# Substitutions in a minibinder against an addiction module antidote protein

The target is an addiction module antidote protein from Methylobacteriaceae.

Target sequence: MALETQPYDSAEHLKTPEHIAAYLDAVLEDNDPALLAHALGVIARARGMTQIAQDVGRSREQLYRTLSDKGNPQLDTLMGVLKSLGLRLSVHPVDVERSA

Starting binder sequence: ESIRERLYNAALKAIRNSTDLDVIMSLAVSAGINAGGNVEKLRIALETVEKKTGLSIKEIKKRMREILKEDKNPPKWLLEELSKN

All structures and binding effects described here are computed predictions, and none is measured.

## Step 1: Arg4→Lys + Ala10→Lys + Asn34→Thr

In the binder's first helix, Arg4 rests against target Pro7, and Ala10 against target Ala26 and Val27. Asn34, in the second helix, grazes target Tyr23.

Here is the predicted call for the trio: binding is up, and this design becomes the baseline. Lys10 keeps the alanine's contacts, hydrogen-bonds to the backbone of target Ala26 and forms a salt bridge with target Asp30. Binder Lys13 switches from Asp30 to target Glu29. Lys4 has no lasting contact, and Thr34 skims target Ser10. Lysine looks suited to this acidic patch, but no single substitution can be credited.

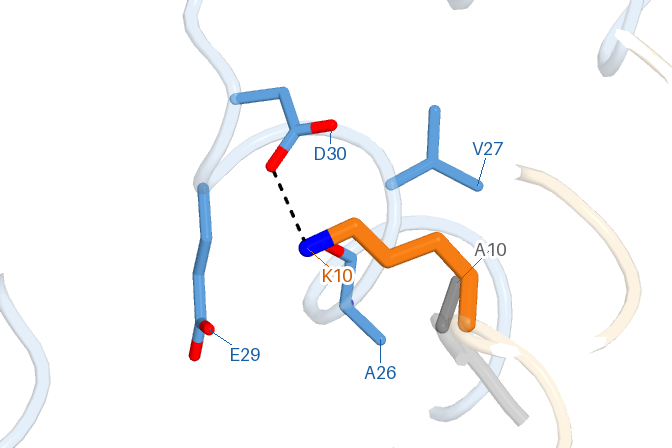
Ala10→Lys beside target Ala26, Val27, Glu29 and Asp30, with the old side chain gray, the new one orange and target residues blue. Dashes in these pictures mark polar contacts in a single prediction; the discussion ignores those that don't recur across predictions.

## Step 2: Val23→Gln

Binder Val23, in the second helix, lies against target His19.

Predicted binding after Val23→Gln is far weaker, so valine stays. Gln23 touches target His19 and Ala22 and hydrogen-bonds to the backbone of target Glu18, but binder Asp22 loses its hydrogen bond to His19. The longer, polar side chain may disturb the fit around that histidine.

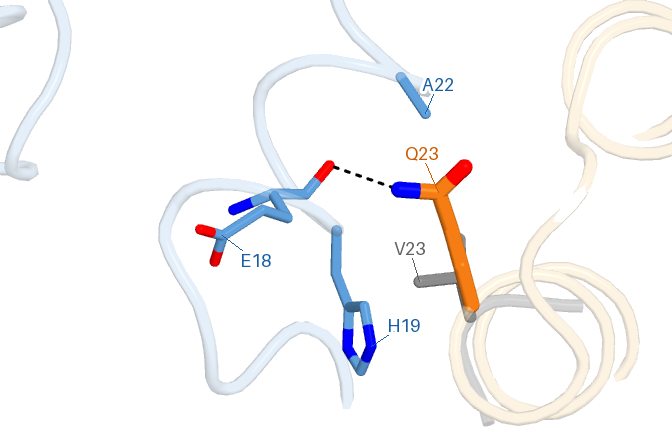
Val23→Gln with target Glu18, His19 and Ala22.

## Step 3: Lys10→Gln + Ile33→Glu + Arg65→Lys

Binder Lys10 engages target Ala26, Val27 and Asp30, while Ile33 in the second helix touches target Tyr8 and Ser10. Arg65, in the fourth helix, has no stable partner on the target.

There is reason to expect that this set makes binding far weaker, and it is dropped. The binder cannot be placed reliably, so the contacts offer no explanation. Removing a positive charge and adding a negative one could be costly against an acidic surface.

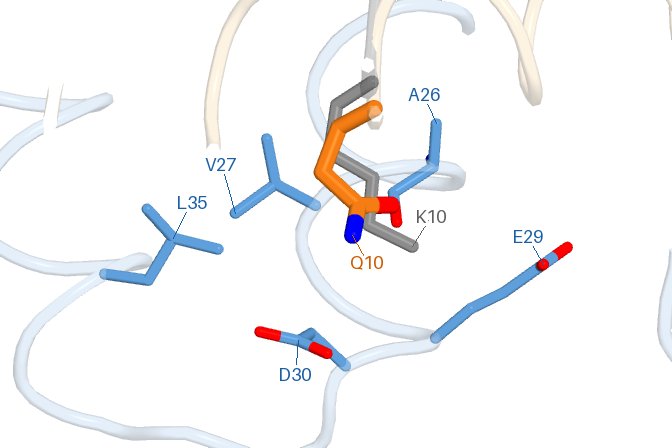
Lys10→Gln with target Ala26, Val27, Glu29, Asp30 and Leu35.

## Step 4: Ser26→Asp

Binder Ser26, in the second helix, hydrogen-bonds to the backbone of target His13 and touches target His19.

The computed affinity conferred by Ser26→Asp trails that of the baseline, which stands. Asp26 hydrogen-bonds to His19, but the His13 bond disappears, as do binder Asp22's bond to His19 and the contacts of binder Ile33 and Pro75 with target Tyr8. A carboxylate cannot replace serine's hydroxyl as a donor, and it may compete with Asp22.

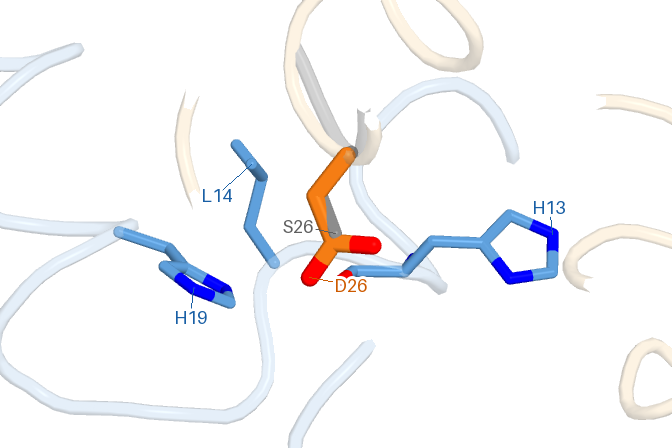
Ser26→Asp with target His13, Leu14 and His19.

## Step 5: Asn17→Met + Leu27→Ala + Trp77→Phe

Binder Asn17, in the first helix, brushes target Glu29, and Leu27, in the second, sits against target Tyr23. Trp77, in the fifth, makes no steady contact with the target.

Here is the predicted call for these three: binding is sharply down, and none is kept. No dependable complex emerges. Lost hydrophobic bulk at position 27 is a plausible cause, though this step cannot separate the substitutions.

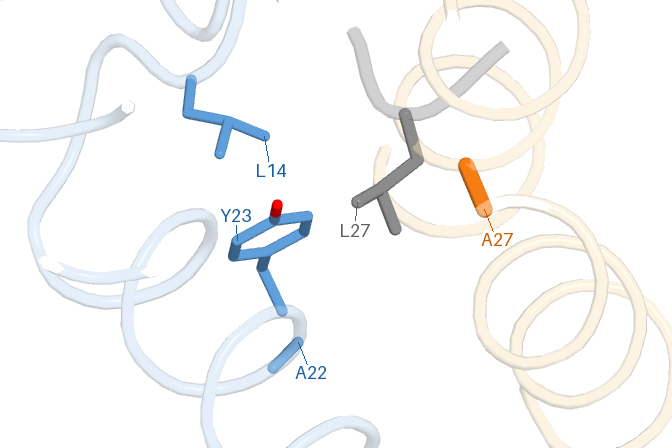
Leu27→Ala with target Leu14, Ala22 and Tyr23.

## Step 6: Asp22→Gln

Binder Asp22, in the second helix, hydrogen-bonds to target His19.

Modelled binding after Asp22→Gln is weaker, and aspartate remains. Gln22 only grazes the histidine. A short carboxylate probably meets the imidazole ring better than a longer, neutral amide does.

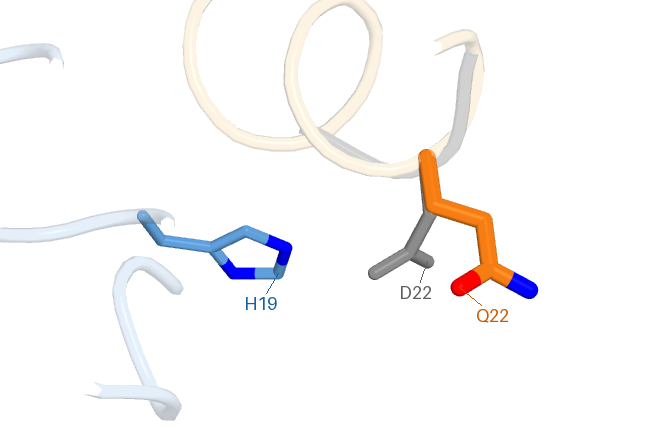
Asp22→Gln with target His19.

## Step 7: Arg6→His

From the first helix, binder Arg6 forms salt bridges with target Asp30 and Asp32 and leans on target Leu35.

There is reason to expect that Arg6→His makes binding much weaker, so the baseline holds. His6 still touches Leu35 and hydrogen-bonds to Asp30, but the salt bridges are gone. Shorter and mostly uncharged, histidine seems unable to span the aspartates as arginine does.

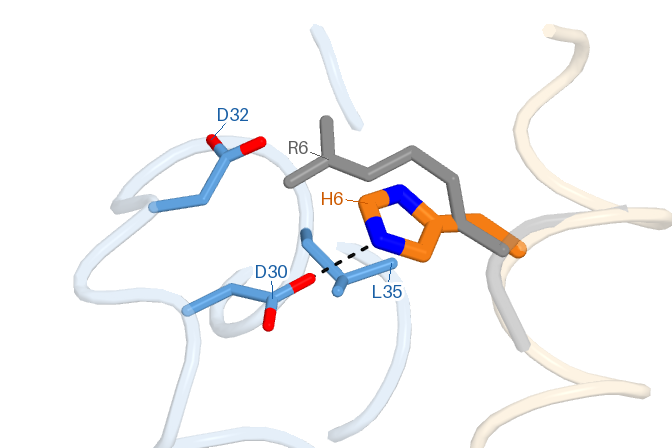
Arg6→His with target Asp30, Asp32 and Leu35.

## Step 8: Arg6→Lys + Ser30→Asp + Ile33→Asn

Binder Arg6 bridges target Asp30 and Asp32. In the second helix, Ser30 hydrogen-bonds to the backbone of target Ser10, and Ile33 touches target Tyr8 and Ser10.

The predicted affinity conferred by this combination falls below the baseline's, and it is set aside. Lys6 keeps target Asp32 and Leu35 but lets go of Asp30. Binder Asp30 touches Ser10 without the hydrogen bond, and Asn33 keeps Ser10 but loses Tyr8. Each position gives something up, so any of them could contribute.

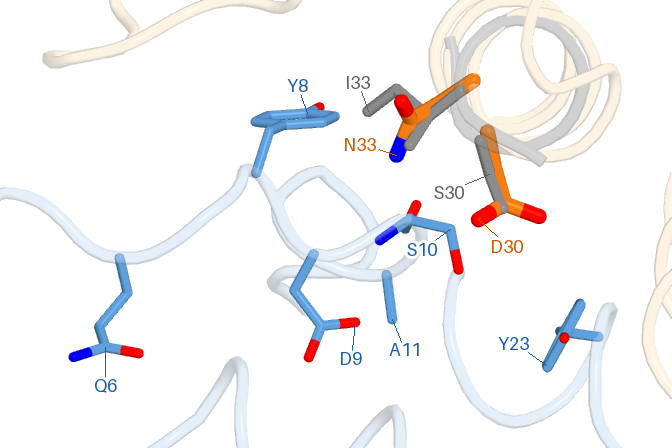
Ile33→Asn and Ser30→Asp with target Tyr8, Asp9, Ser10, Ala11 and Tyr23.

## Step 9: Arg6→Ser + Ala11→Val + Trp77→Tyr

Binder Arg6 pairs with target Asp30 and Asp32, Ala11 in the first helix just reaches target Tyr23, and Trp77 has no regular target contact.

Here is the computed call for the set: binding is down, leaving the baseline unchanged. Val11 and binder Leu7 now meet Tyr23, while Tyr77 remains unengaged. Ser6 retains only target Leu35, and binder Lys10 loses its backbone hydrogen bond. The added packing may not repay the missing salt bridges. Since histidine alone at position 6 fares worse still, lost charge is probably not the whole story.

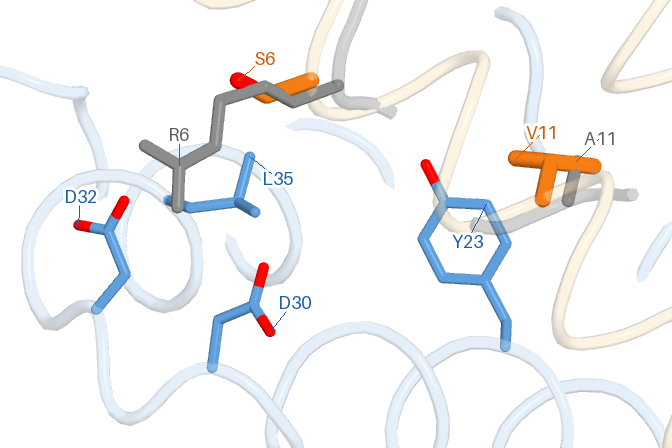
Arg6→Ser and Ala11→Val with target Tyr23, Asp30, Asp32 and Leu35.

## Step 10: Arg6→Glu + Lys10→Leu + Ala11→Leu

Binder Arg6 and Lys10 both pair with target Asp30, and Arg6 also reaches target Asp32. Binder Ala11 lightly touches target Tyr23.

Predicted binding after these substitutions is far weaker, and they are discarded. Glu6 merely skims target Leu35, Leu10 lies against target Tyr23, Val27 and Leu35, and Leu11 finds no steady partner. Binder Lys13 moves back to Asp30, and binder Asp22 loses its bond to target His19. Repulsion between Glu6 and the target aspartates is a likely contributor, though it is not isolated.

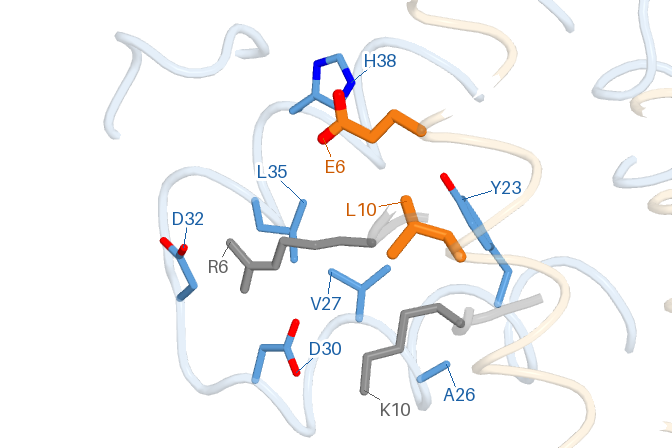
Lys10→Leu and Arg6→Glu with target Tyr23, Val27, Asp30, Asp32 and Leu35.

## Step 11: Leu27→Ala

Binder Leu27, which rests against target Tyr23, is now changed by itself.

There is reason to expect that Leu27→Ala makes binding far weaker, so leucine stays. Again the binder has no trustworthy placement, and this substitution alone could account for step 5. A methyl group probably leaves a gap at the interface or undermines the binder's own packing.

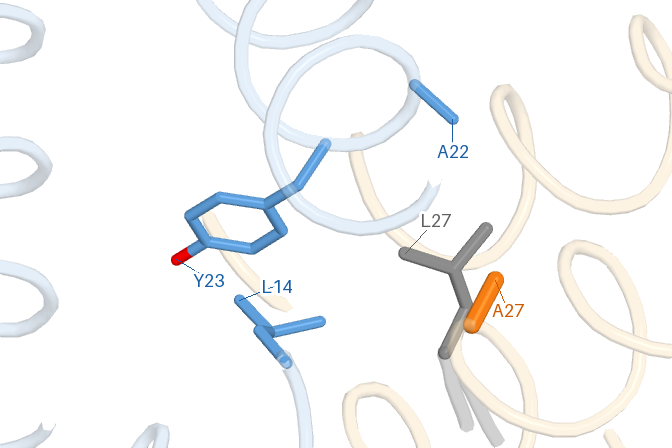
Leu27→Ala with target Leu14, Ala22 and Tyr23.

## Step 12: Asn17→Arg

Binder Asn17 makes only glancing contact with target Glu29.

The modelled affinity conferred by Asn17→Arg trails that of the baseline, and asparagine is retained. Arg17 forms a salt bridge with Glu29, so the contacts do not explain the decline. Binder Lys13 already pairs with that glutamate, and another flexible cation may add little.

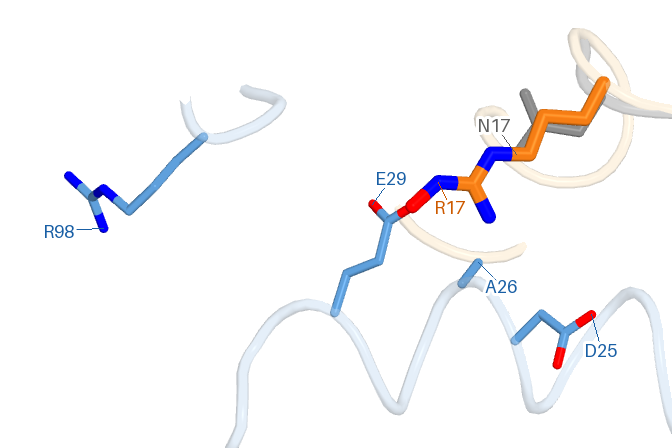
Asn17→Arg with target Asp25, Ala26, Glu29 and Arg98.

## Step 13: Ile33→Thr

Binder Ile33 lies against Tyr8 and Ser10 in a target loop.

Here is the predicted call for Ile33→Thr: binding is up, and the design becomes the new baseline. Thr33 touches the same residues, so the contacts reveal no cause. Threonine keeps isoleucine's branched shape while being smaller and more polar, which may suit this loop. Glutamate and asparagine, tried only in combinations, lack that shape.

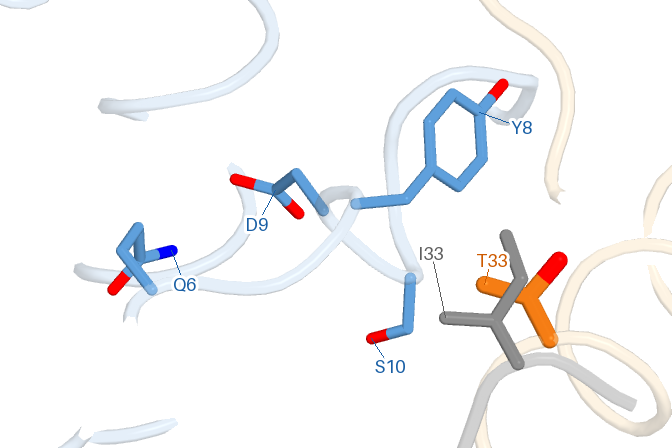
Ile33→Thr with target Gln6, Tyr8, Asp9 and Ser10.

## Step 14: Asp71→Ala

Asp71, in a binder loop, hydrogen-bonds to target Tyr8 and touches target His13, while sitting near the like charge of target Glu12.

Computed binding after Asp71→Ala is weaker, so aspartate stays. Ala71 scarcely reaches Tyr8 or His13. The lost hydrogen bond and packing apparently outweigh any relief from repulsion.

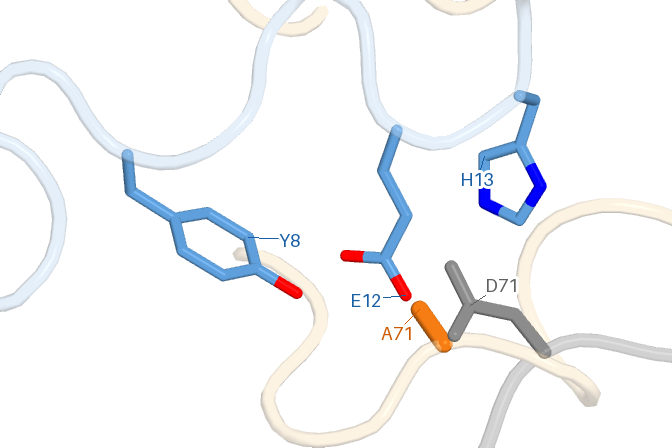
Asp71→Ala with target Tyr8, Glu12 and His13.

## Step 15: Ser30→Asn

Binder Ser30 hydrogen-bonds to the backbone of target Ser10.

There is reason to expect that Ser30→Asn makes binding stronger, and it joins the baseline. Asn30 keeps that bond and also reaches target Leu14 and Tyr23, although binder Leu7 loses touch with target His38. The amide probably fills more space while still donating a hydrogen bond, which the similarly sized aspartate of step 8 cannot do.

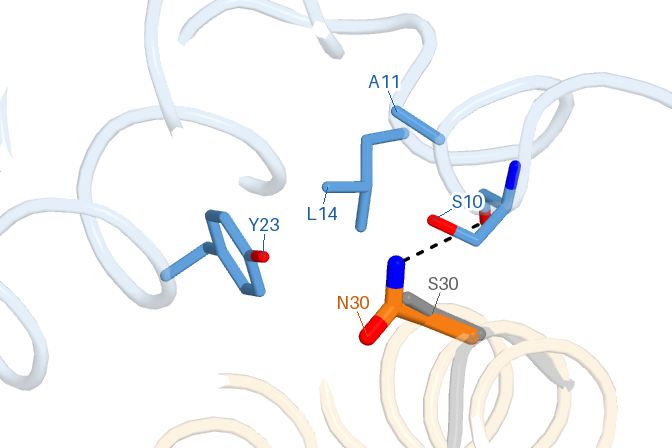
Ser30→Asn with target Ser10, Ala11, Leu14 and Tyr23.

## Step 16: Lys10→Ala

Binder Lys10 lies across target Ala26 and Val27, bonding to the Ala26 backbone and pairing with target Asp30.

The predicted affinity conferred by Lys10→Ala roughly equals that of the baseline, which keeps lysine. Ala10 still touches Ala26 and Val27, and binder Lys13 picks up Asp30, perhaps compensating for the lost bridge. This cautions against crediting Lys10 with the gain in step 1.

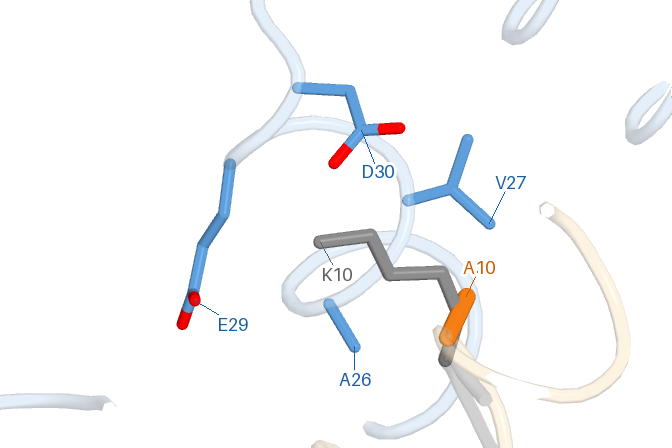
Lys10→Ala with target Ala26, Val27, Glu29 and Asp30.

## Step 17: Leu27→Ile

Binder Leu27 sits against the ring of target Tyr23.

Here is the predicted call for Leu27→Ile: binding is about flat, and leucine remains. Ile27 touches target Ala22 instead, and binder Ile3 gains contact with target Leu35. Taken with the alanine result, this suggests that hydrophobic volume matters more than exact shape.

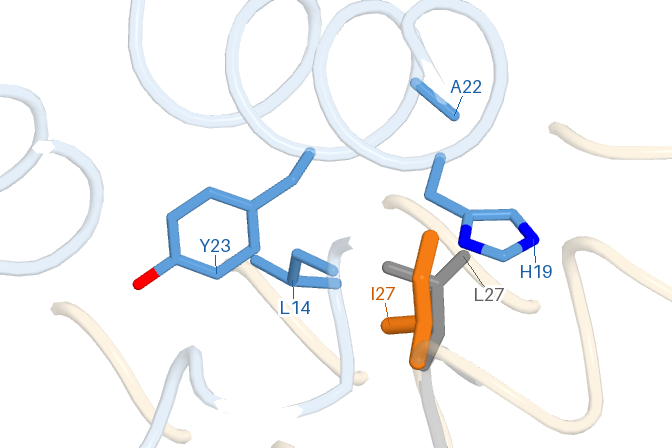
Leu27→Ile with target Leu14, His19, Ala22 and Tyr23.

## Step 18: Asp22→Tyr

Binder Asp22 holds a hydrogen bond to target His19.

Predicted binding after Asp22→Tyr is far weaker, and the baseline stands. Tyr22 only brushes His19. Binder Ser26 also loses a hydrogen bond to His19, and binder Asn17 one to target Glu29, despite new packing by binder Ile3 and Pro75. As with glutamine, losing the short carboxylate seems costly, and the bulky ring may also displace its neighbors.

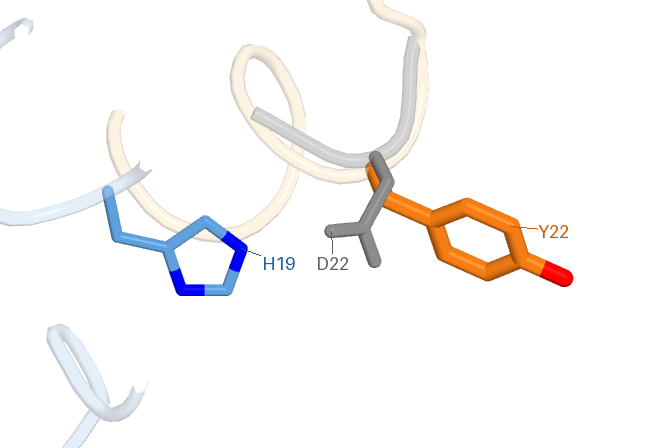
Asp22→Tyr with target His19.

## The best design

The best design is the baseline from step 15, carrying Arg4→Lys + Ala10→Lys + Ser30→Asn + Ile33→Thr + Asn34→Thr. Its interface is modelled with confidence, and its predicted binding is far stronger than the starting design's.

Final binder sequence: ESIKERLYNKALKAIRNSTDLDVIMSLAVNAGTTAGGNVEKLRIALETVEKKTGLSIKEIKKRMREILKEDKNPPKWLLEELSKN

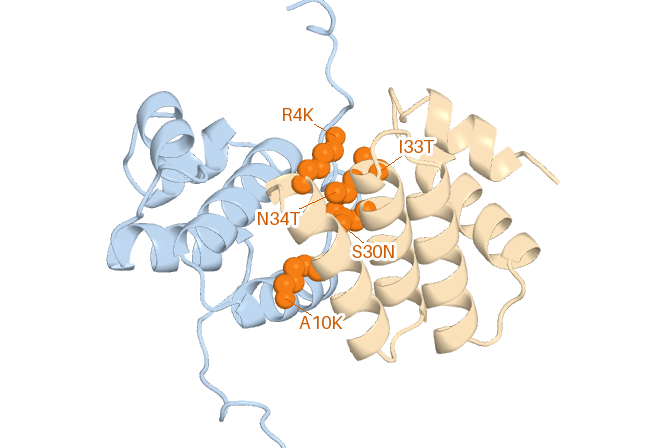
The whole final complex, with the target pale blue, the binder pale orange and side chains that differ from the start as orange spheres.

## What this target wants from a binder

Along the binder's first helix, the predictions favor positive charge facing target Glu29, Asp30 and Asp32. Arginine at position 6 spans the aspartates, and every design replacing it fares worse. Position 10 accepts lysine or alanine, with Lys13 able to shift between acidic partners. Position 17 prefers asparagine to arginine.

Along the second helix, they favor a large aliphatic residue, leucine or isoleucine, at position 27 near target Tyr23. Around target His19 they favor compact side chains: Asp22, Val23 and Ser26. Facing the loop around target Ser10, they favor the neutral donor Asn30 and the small, branched Thr33. Binder Asp71, which hydrogen-bonds to target His13 in the final model, is worth keeping despite the nearby target Glu12.

The predictions disfavor shrinking position 27 to alanine, placing longer side chains beside target His19, and swapping a donor to the target backbone for a carboxylate. They also give no automatic reward for a new hydrogen bond or salt bridge, particularly when it displaces an existing one.